# Shaping a helical minibinder for ribosomal protein bS20

The surface this binder covers is built from helices. Leucine, alanine and aromatic side chains form a long nonpolar strip, bordered by lysines, arginines and other polar groups. It belongs to bS20, a protein of the small subunit of the bacterial ribosome.

Target sequence: MANTKSAAKRSRQSTIRHGRNSSILSALKNGQKKFRAAIAAGKLDEAKAEYVNVTSALDKAAKRGVIHQNSADRKKSVFNRALQPTKA

The binder has 67 residues and lays two helices along this surface.

Starting binder: MSPGVKREVIAMIAVGLTKIPALERQSMRIIRSGAGDRGIVREASEFLAAYRMFRAYLQEISAALRQ

Here is the predicted structure of the unmutated complex.
């Protein structure tokens, strides 16, 4: 394995390009893993804390989805105007 | 695990199970519409996979704890 700065740069870029490295997606995956471990250990307080982290990530994901949906709705509105000009 | 703890975990899980289906539908709507760019569709697909894995896990725990 190369031990130069180029190898470190490639490794870092590869990590960034994977969707699992997005902040929200990572929080969902890591949070549920920690929640599973706390449940298996019978640690209710820890399970509650990790579940709050996961639900916070769900709420953030919903906000990102709302932003994308609003952009799609905006495009649909422009498209609808083009289809229904004053000619009709 | 004590019955009190089981009940608290089941109630907590129920909140998540209420939220997740709407998020799955939102992601699927983005994917089906094709109105977003390919980056947005790819991102929605990755989130959809994460939602499905989590819902399946929560359902498994809920079923196991209700025994």

All structures and effects described here come from computation, and none has been measured in an experiment. Each step applies a few replacements to the parent, meaning the best design so far, and they are carried forward only if predicted binding improves. Target residues are always marked as such, and all others are the binder's.

## The aromatic face of the second helix and its neighbors

What does E46Q/Y51K/Y57I do in the second helix? Predicted affinity is about unchanged, so the parent stays. Q46 rests against target L25 as the glutamate did. K51 keeps the tyrosine's contact with target L58 but not with target A61, and I57 only grazes target F35 and R36. New contacts may compensate, including F54 with target L58 and a salt bridge from E60 to target R36.

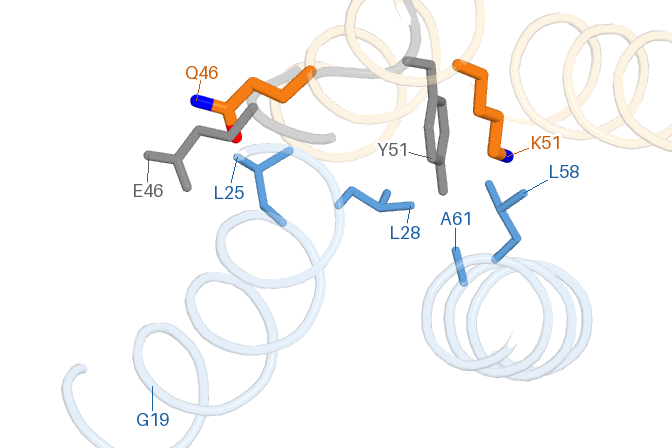
Y51K and E46Q near target L25, L28, L58 and A61, with old side chains in gray, new ones in orange and target residues in blue. Dashes in these pictures mark polar contacts in a single prediction; a bond that most other predictions lack is treated as absent in the text.

How does the first helix respond to V9L/M12F/Q26G? The variant is predicted to bind worse. L9 meets target L44 instead of target I39, while F12 keeps target K48 and Y51 but loses the methionine's contact with target F35. G26 has no side chain to lay against target G65. Any of these losses could contribute, as could glycine's tendency to destabilize helices.

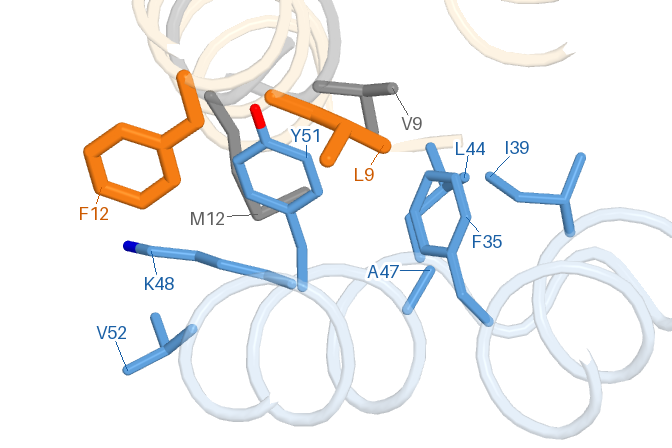
M12F and V9L among target F35, I39, L44, K48 and Y51.

What follows from L23I/A50R/Y57F, spread over both helices? Computed binding goes down sharply. The variant cannot be placed reliably on the target, so its contacts are unknown. In the parent, L23 lies against target L58 and A62, A50 sits near target L25, L28 and Q32, and Y57 covers target F35 and R36. A bulky, charged arginine may not fit the alanine's space, though the other replacements could also be responsible.

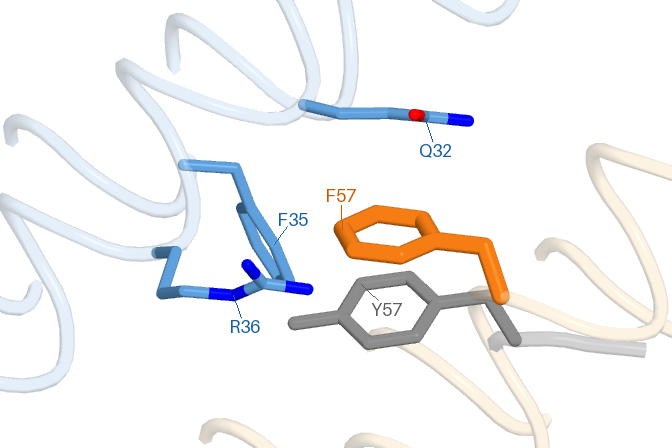
Y57F with target Q32, F35 and R36.

What happens with Q26H/F47W? The pair is predicted to weaken binding. F47 nestles among target I24, L25, L28 and A61, whereas the larger tryptophan lies against target A61, R64 and G65. H26 only skims target G65, which the glutamine contacted. The binder moves, L23 leaves target L58 and A62, and E8 loses its salt bridge to target K48. The nonpolar patch may suit a single ring better.

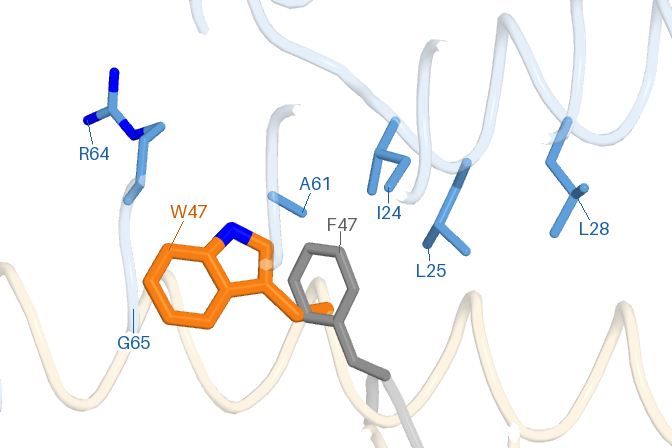
F47W with target I24, L25, L28, A61, R64 and G65.

## The center of the strip

What is the effect of G16M/G34N, both in the first helix? Predicted affinity increases greatly, and this design becomes the parent. G16 offered only a backbone hydrogen bond to target Y51. Methionine extends a flexible, nonpolar chain to target F35, Y51, V54 and L58. Nearby, I13 gains contact with target F35 and V15 with target Y51, although M12 loses its backbone hydrogen bond to that tyrosine. Position 34 has no lasting contact before or after, so filling the space at 16 is the likelier cause, but the two are not tested separately.

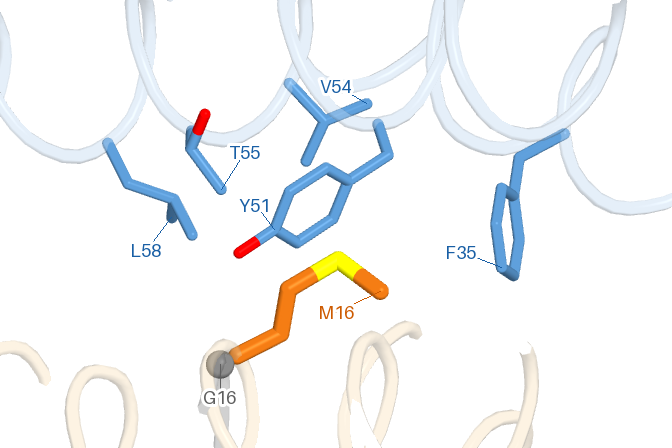
G16M among target F35, Y51, V54, T55 and L58.

## The two ends of the interface

How does N34R/E43H/F54V fare? It is expected to be a much weaker binder. E43 formed a salt bridge with target R64 and a hydrogen bond with target H68, while H43 merely leans on the latter. R34 brings positive charge close to target K75, and V54 keeps target Q32 but loses the phenylalanine's reach to target V54. The binder settles differently, plausibly through both poorer charge pairing and lost nonpolar bulk.

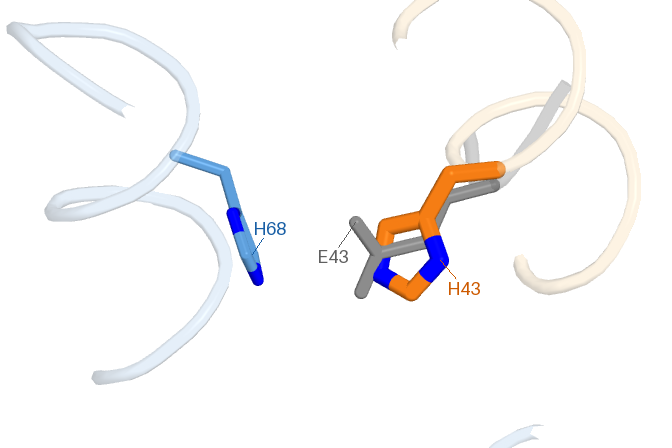
E43H beside target H68, with the old binder superimposed on the new pose.

What comes of exchanging two glutamates in E8Q/E43Y? Predicted affinity decreases steeply. Q8 stays against target L44, but a hydrogen bond replaces the salt bridge to target K48. Y43 gives up the polar links to target R64 and H68 and lies against target V66 and I67 as the binder repositions. Both replacements remove negative charge facing basic residues, which may explain the loss.

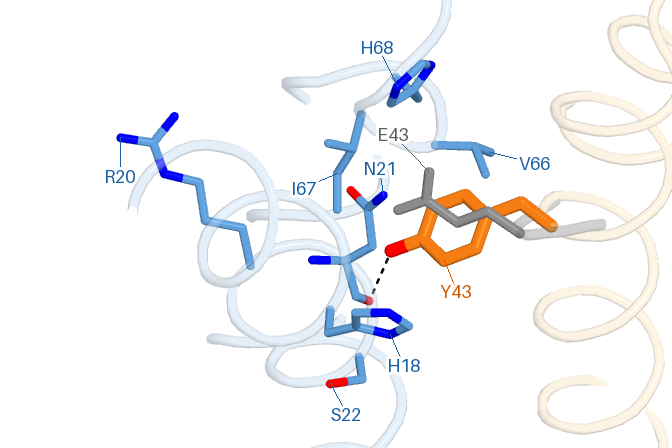
E43Y near target N21, V66, I67 and H68.

Where does S33N/Y57E leave the design? Computed binding stays about level, and the pair is not kept. N33 comes just within reach of target A72 and K76, where serine had no regular partner. E57 trades the ring's contacts with target F35 and R36 for a hydrogen bond to target Q32. Binder L58 and I61 pick up target F35 and R36 respectively, perhaps covering for the ring.

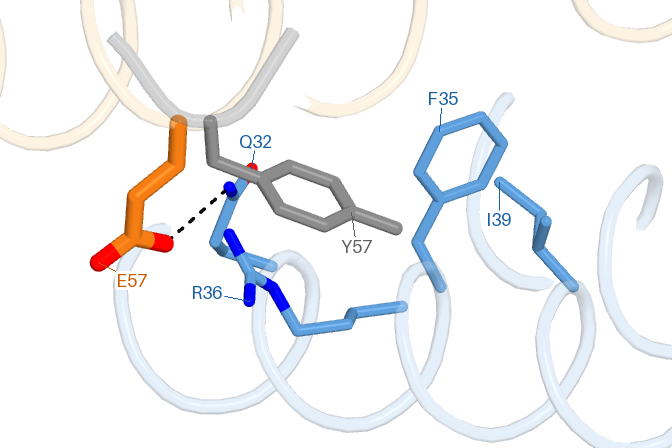
Y57E with target Q32, F35, R36 and I39.

What do the larger side chains of V5F/Y57W bring? The variant is predicted to bind about as well as the parent, which stays. F5 adds target I39 and G42 to valine's contact with target L44, and W57 covers target F35 and R36 as tyrosine did. M16 meanwhile loses target L58. Extra bulk at this end appears to offer no net benefit.

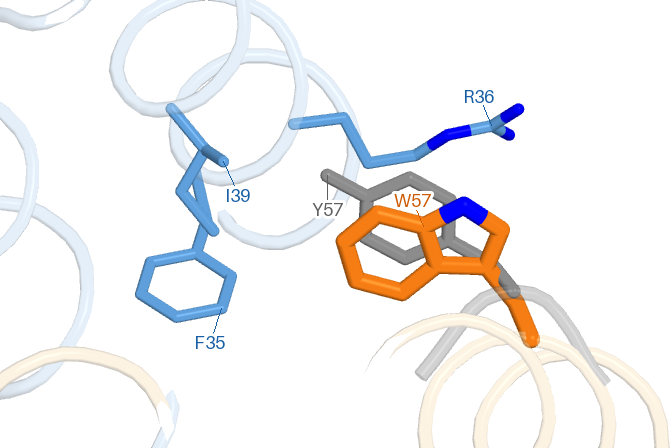
Y57W with target F35, R36 and I39.

## The patch around target L58 and A62, and the outer edges

What results from L23A/R42E/E46T? This combination is predicted to bind worse. Alanine only brushes target L58 and A62, where leucine sat firmly, and T46 largely withdraws from target L25. Position 42 has no consistent partner in either form. E43 also loses its salt bridge to target R64. Shortening two contacting side chains probably loosens the fit.

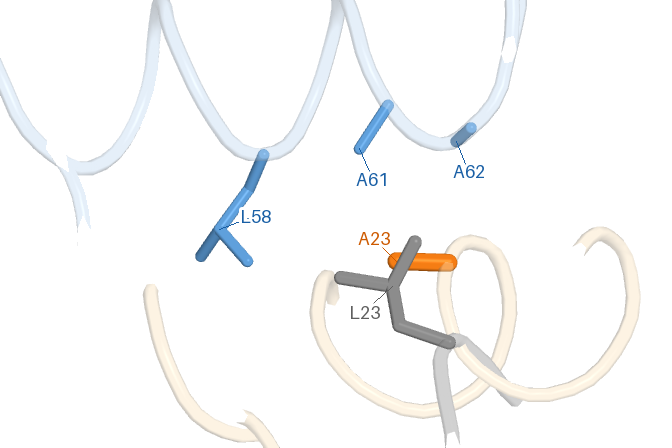
L23A facing target L58, A61 and A62.

How does L23D/I30L/F47W compare with the parent? It is predicted to weaken binding severely, and no dependable arrangement of the complex emerges. In the parent, L23 meets target L58 and A62, I30 meets target H68, and F47 meets target I24, L25 and A61. Burying an aspartate on a nonpolar patch would be costly, and F47W has already appeared in a variant with lower predicted affinity, but neither effect is isolated.

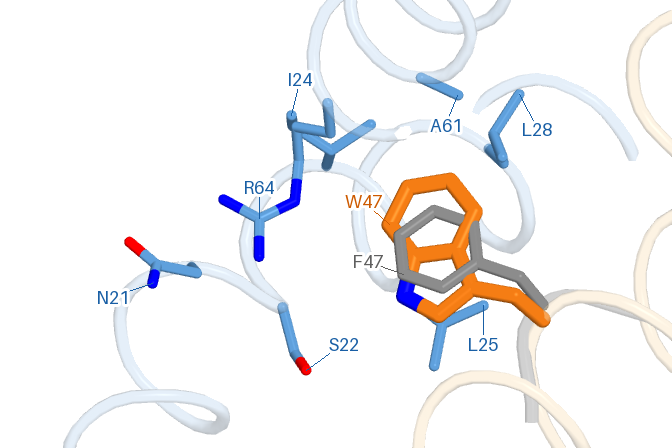
F47W near target I24, L25, L28, A61 and R64, with the variant superimposed on the parent's pose.

What does V5D/S33N/M53N do? Computed binding goes up, and all three replacements pass into the new parent. N53 forms a hydrogen bond to target R36, where methionine only grazed target Q32. D5 keeps valine's contact with target L44, and N33 lightly meets target Q69. F54 gains target F35 as M12 and I13 lose it, and M16 loses target L58. The new hydrogen bond may help, as may added negative charge against a basic target, but the credit cannot be divided.

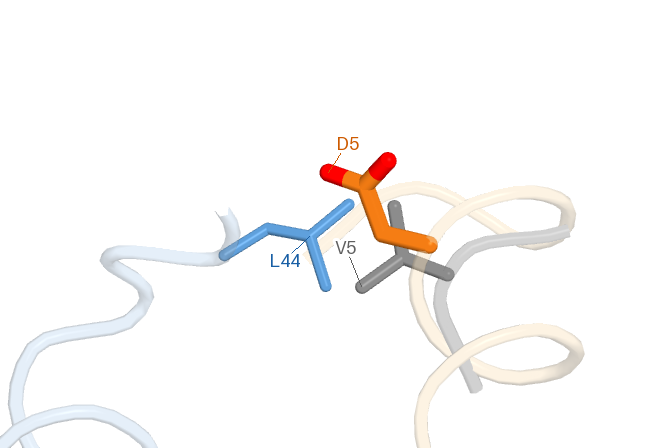
V5D beside target L44.

What is the outcome of L23F/N34Q? The variant is expected to be a far weaker binder. F23 retains target L58 and A62 but not leucine's contact with target A61. Q34 forms a hydrogen bond to the backbone of target H68, whereas N34 only approached target A72. Elsewhere, K19 loses target L58, F47 loses target R64, and N53 loses its bond to target R36. The ring may disturb the wider fit, though the local contacts hardly explain so large a drop.

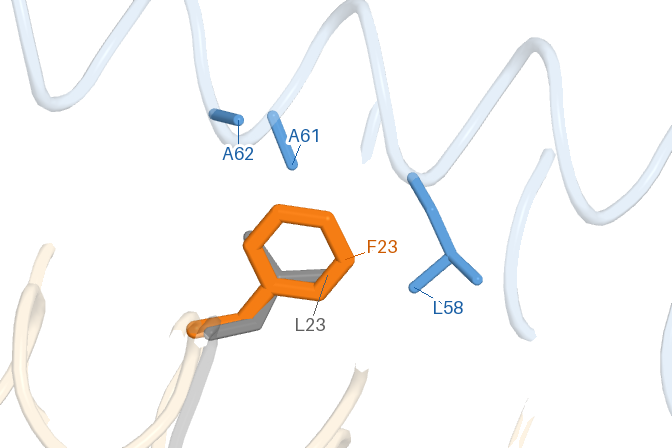
L23F facing target L58, A61 and A62.

## The polar borders and the first helix

What happens when E43D/Y57D puts two aspartates in the second helix? Predicted affinity holds roughly steady, and the parent is retained. E43 bonded to target N21, R64 and H68, while the shorter D43 only just reaches target N21 and H68. D57 leaves target F35 but forms a salt bridge with target R36 and a hydrogen bond with target Q32, as N53 loses its bond to target R36. Gains may offset losses, or negative charge at 43 may matter more than its exact bonds.

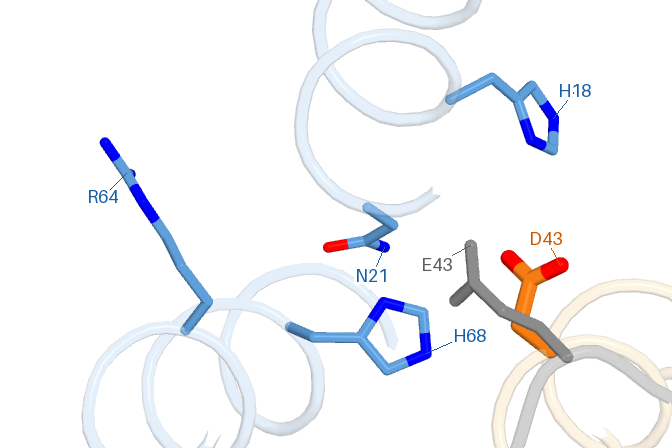
E43D with target H18, N21, R64 and H68.

How does the design respond to I30P/E43K/N53Q? Computed binding falls a long way, and the binder sits differently. K43 loses the glutamate's bonds and reverses the charge that paired with target R64. P30 contacts target I67 instead of target H68, and Q53 does not keep the hydrogen bond to target R36. Charge repulsion and distortion of the helix by proline are both plausible causes.

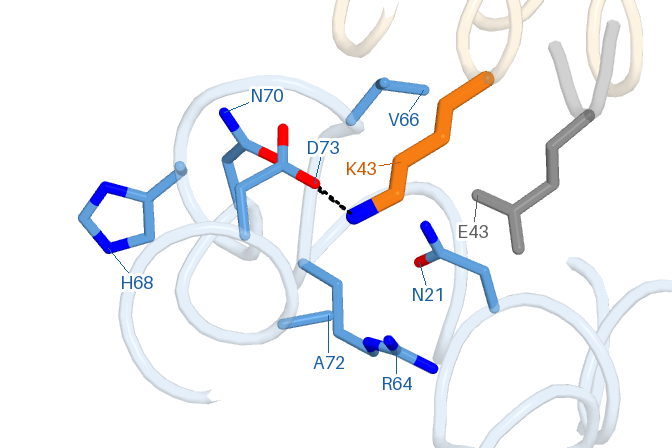
E43K with target N21, R64, H68 and N70.

What does M12V/N34M/Y57F change? The variant is predicted to bind much worse. V12 touches target F35 and Y51, losing methionine's reach to target K48. M34 now rests on target A72 and K75, and F57 keeps target F35 and R36 while adding target Q32. Both K19 and I20 lose target L58. Valine is shorter and less favorable in a helix than methionine, which may matter, but these mixed changes identify no single cause.

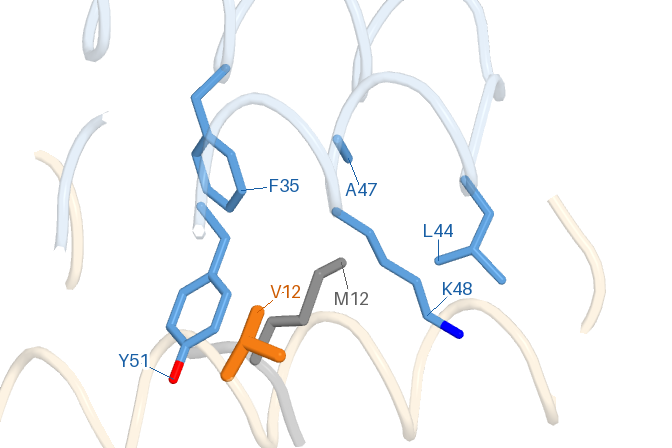
M12V among target F35, L44, A47, K48 and Y51.

What follows from K19N/A44Q? Predicted affinity decreases. Lysine lays its hydrocarbon stem against target L58 and pairs its charged tip with target D59, and the short, neutral asparagine does neither. Q44 adds only a glancing contact with target H68, where alanine had none that lasted. M16 also loses target V54. Removing the lysine is the more likely explanation.

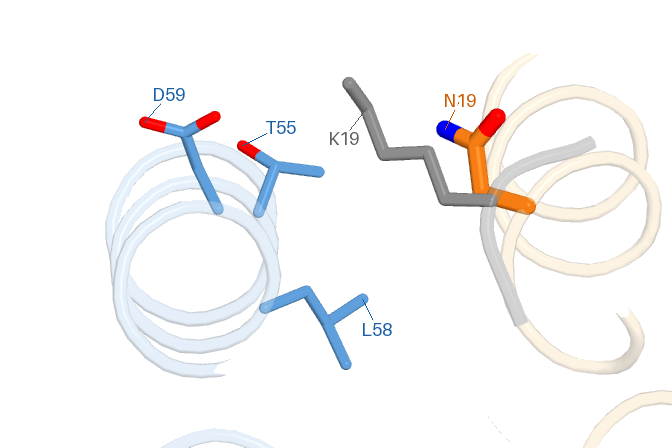
K19N with target T55, L58 and D59.

How does K19L/L23F fare? The pair is predicted to weaken binding greatly. L19 cannot form the salt bridge to target D59 and, although nonpolar, does not hold target L58 either. F23 again meets target L58 and A62 without target A61. As in the earlier L23F step, F47 loses target R64 and N53 loses target R36, suggesting that the ring has effects well beyond its own site.

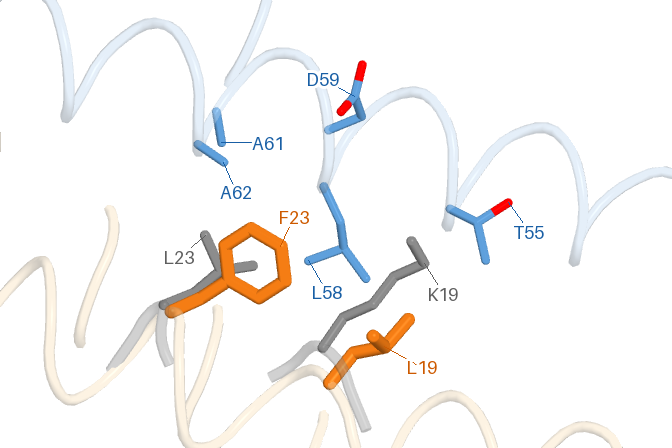
L23F and K19L with target T55, L58, D59, A61 and A62.

## The whole interface

The best design overall carries V5D/G16M/S33N/G34N/M53N and is predicted to bind far better than the starting binder.

Final binder: MSPGDKREVIAMIAVMLTKIPALERQSMRIIRNNAGDRGIVREASEFLAAYRNFRAYLQEISAALRQ

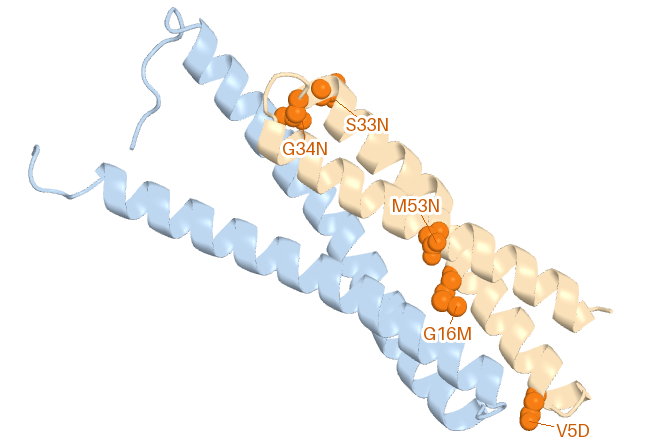
The final complex, with the target in pale blue, the binder in pale orange and side chains that differ from the start as orange spheres.

The predictions favor a well-fitted nonpolar core. Methionine at 16, part of the largest gain, lies against target F35, Y51 and V54, with M12 and F54 alongside. Leucine at 23 covers target L58, A61 and A62, and phenylalanine at 47 covers target I24, L25 and A61. Every variant that replaces M12, L23, F47 or F54 has lower predicted affinity, although each carries other replacements too.

Around that core, the predictions favor complementary polar groups: E8 for target K48, K19 for target D59, an acidic residue at 43 near target R64 and H68, and possibly N53 for target R36. Positions 5 and 57 appear more permissive, accepting both nonpolar and acidic side chains in some combinations, with no evident reward for larger rings.

The choices the predictions disfavor, always judged in combination, are glycine at 16, a smaller, charged, beta-branched or aromatic residue at 23, tryptophan at 47, and loss of the charges at 8, 19 or 43. Proline at 30, arginine at 50 and side chains longer than asparagine at 34 also deserve caution, since they appear only in designs predicted to bind much worse.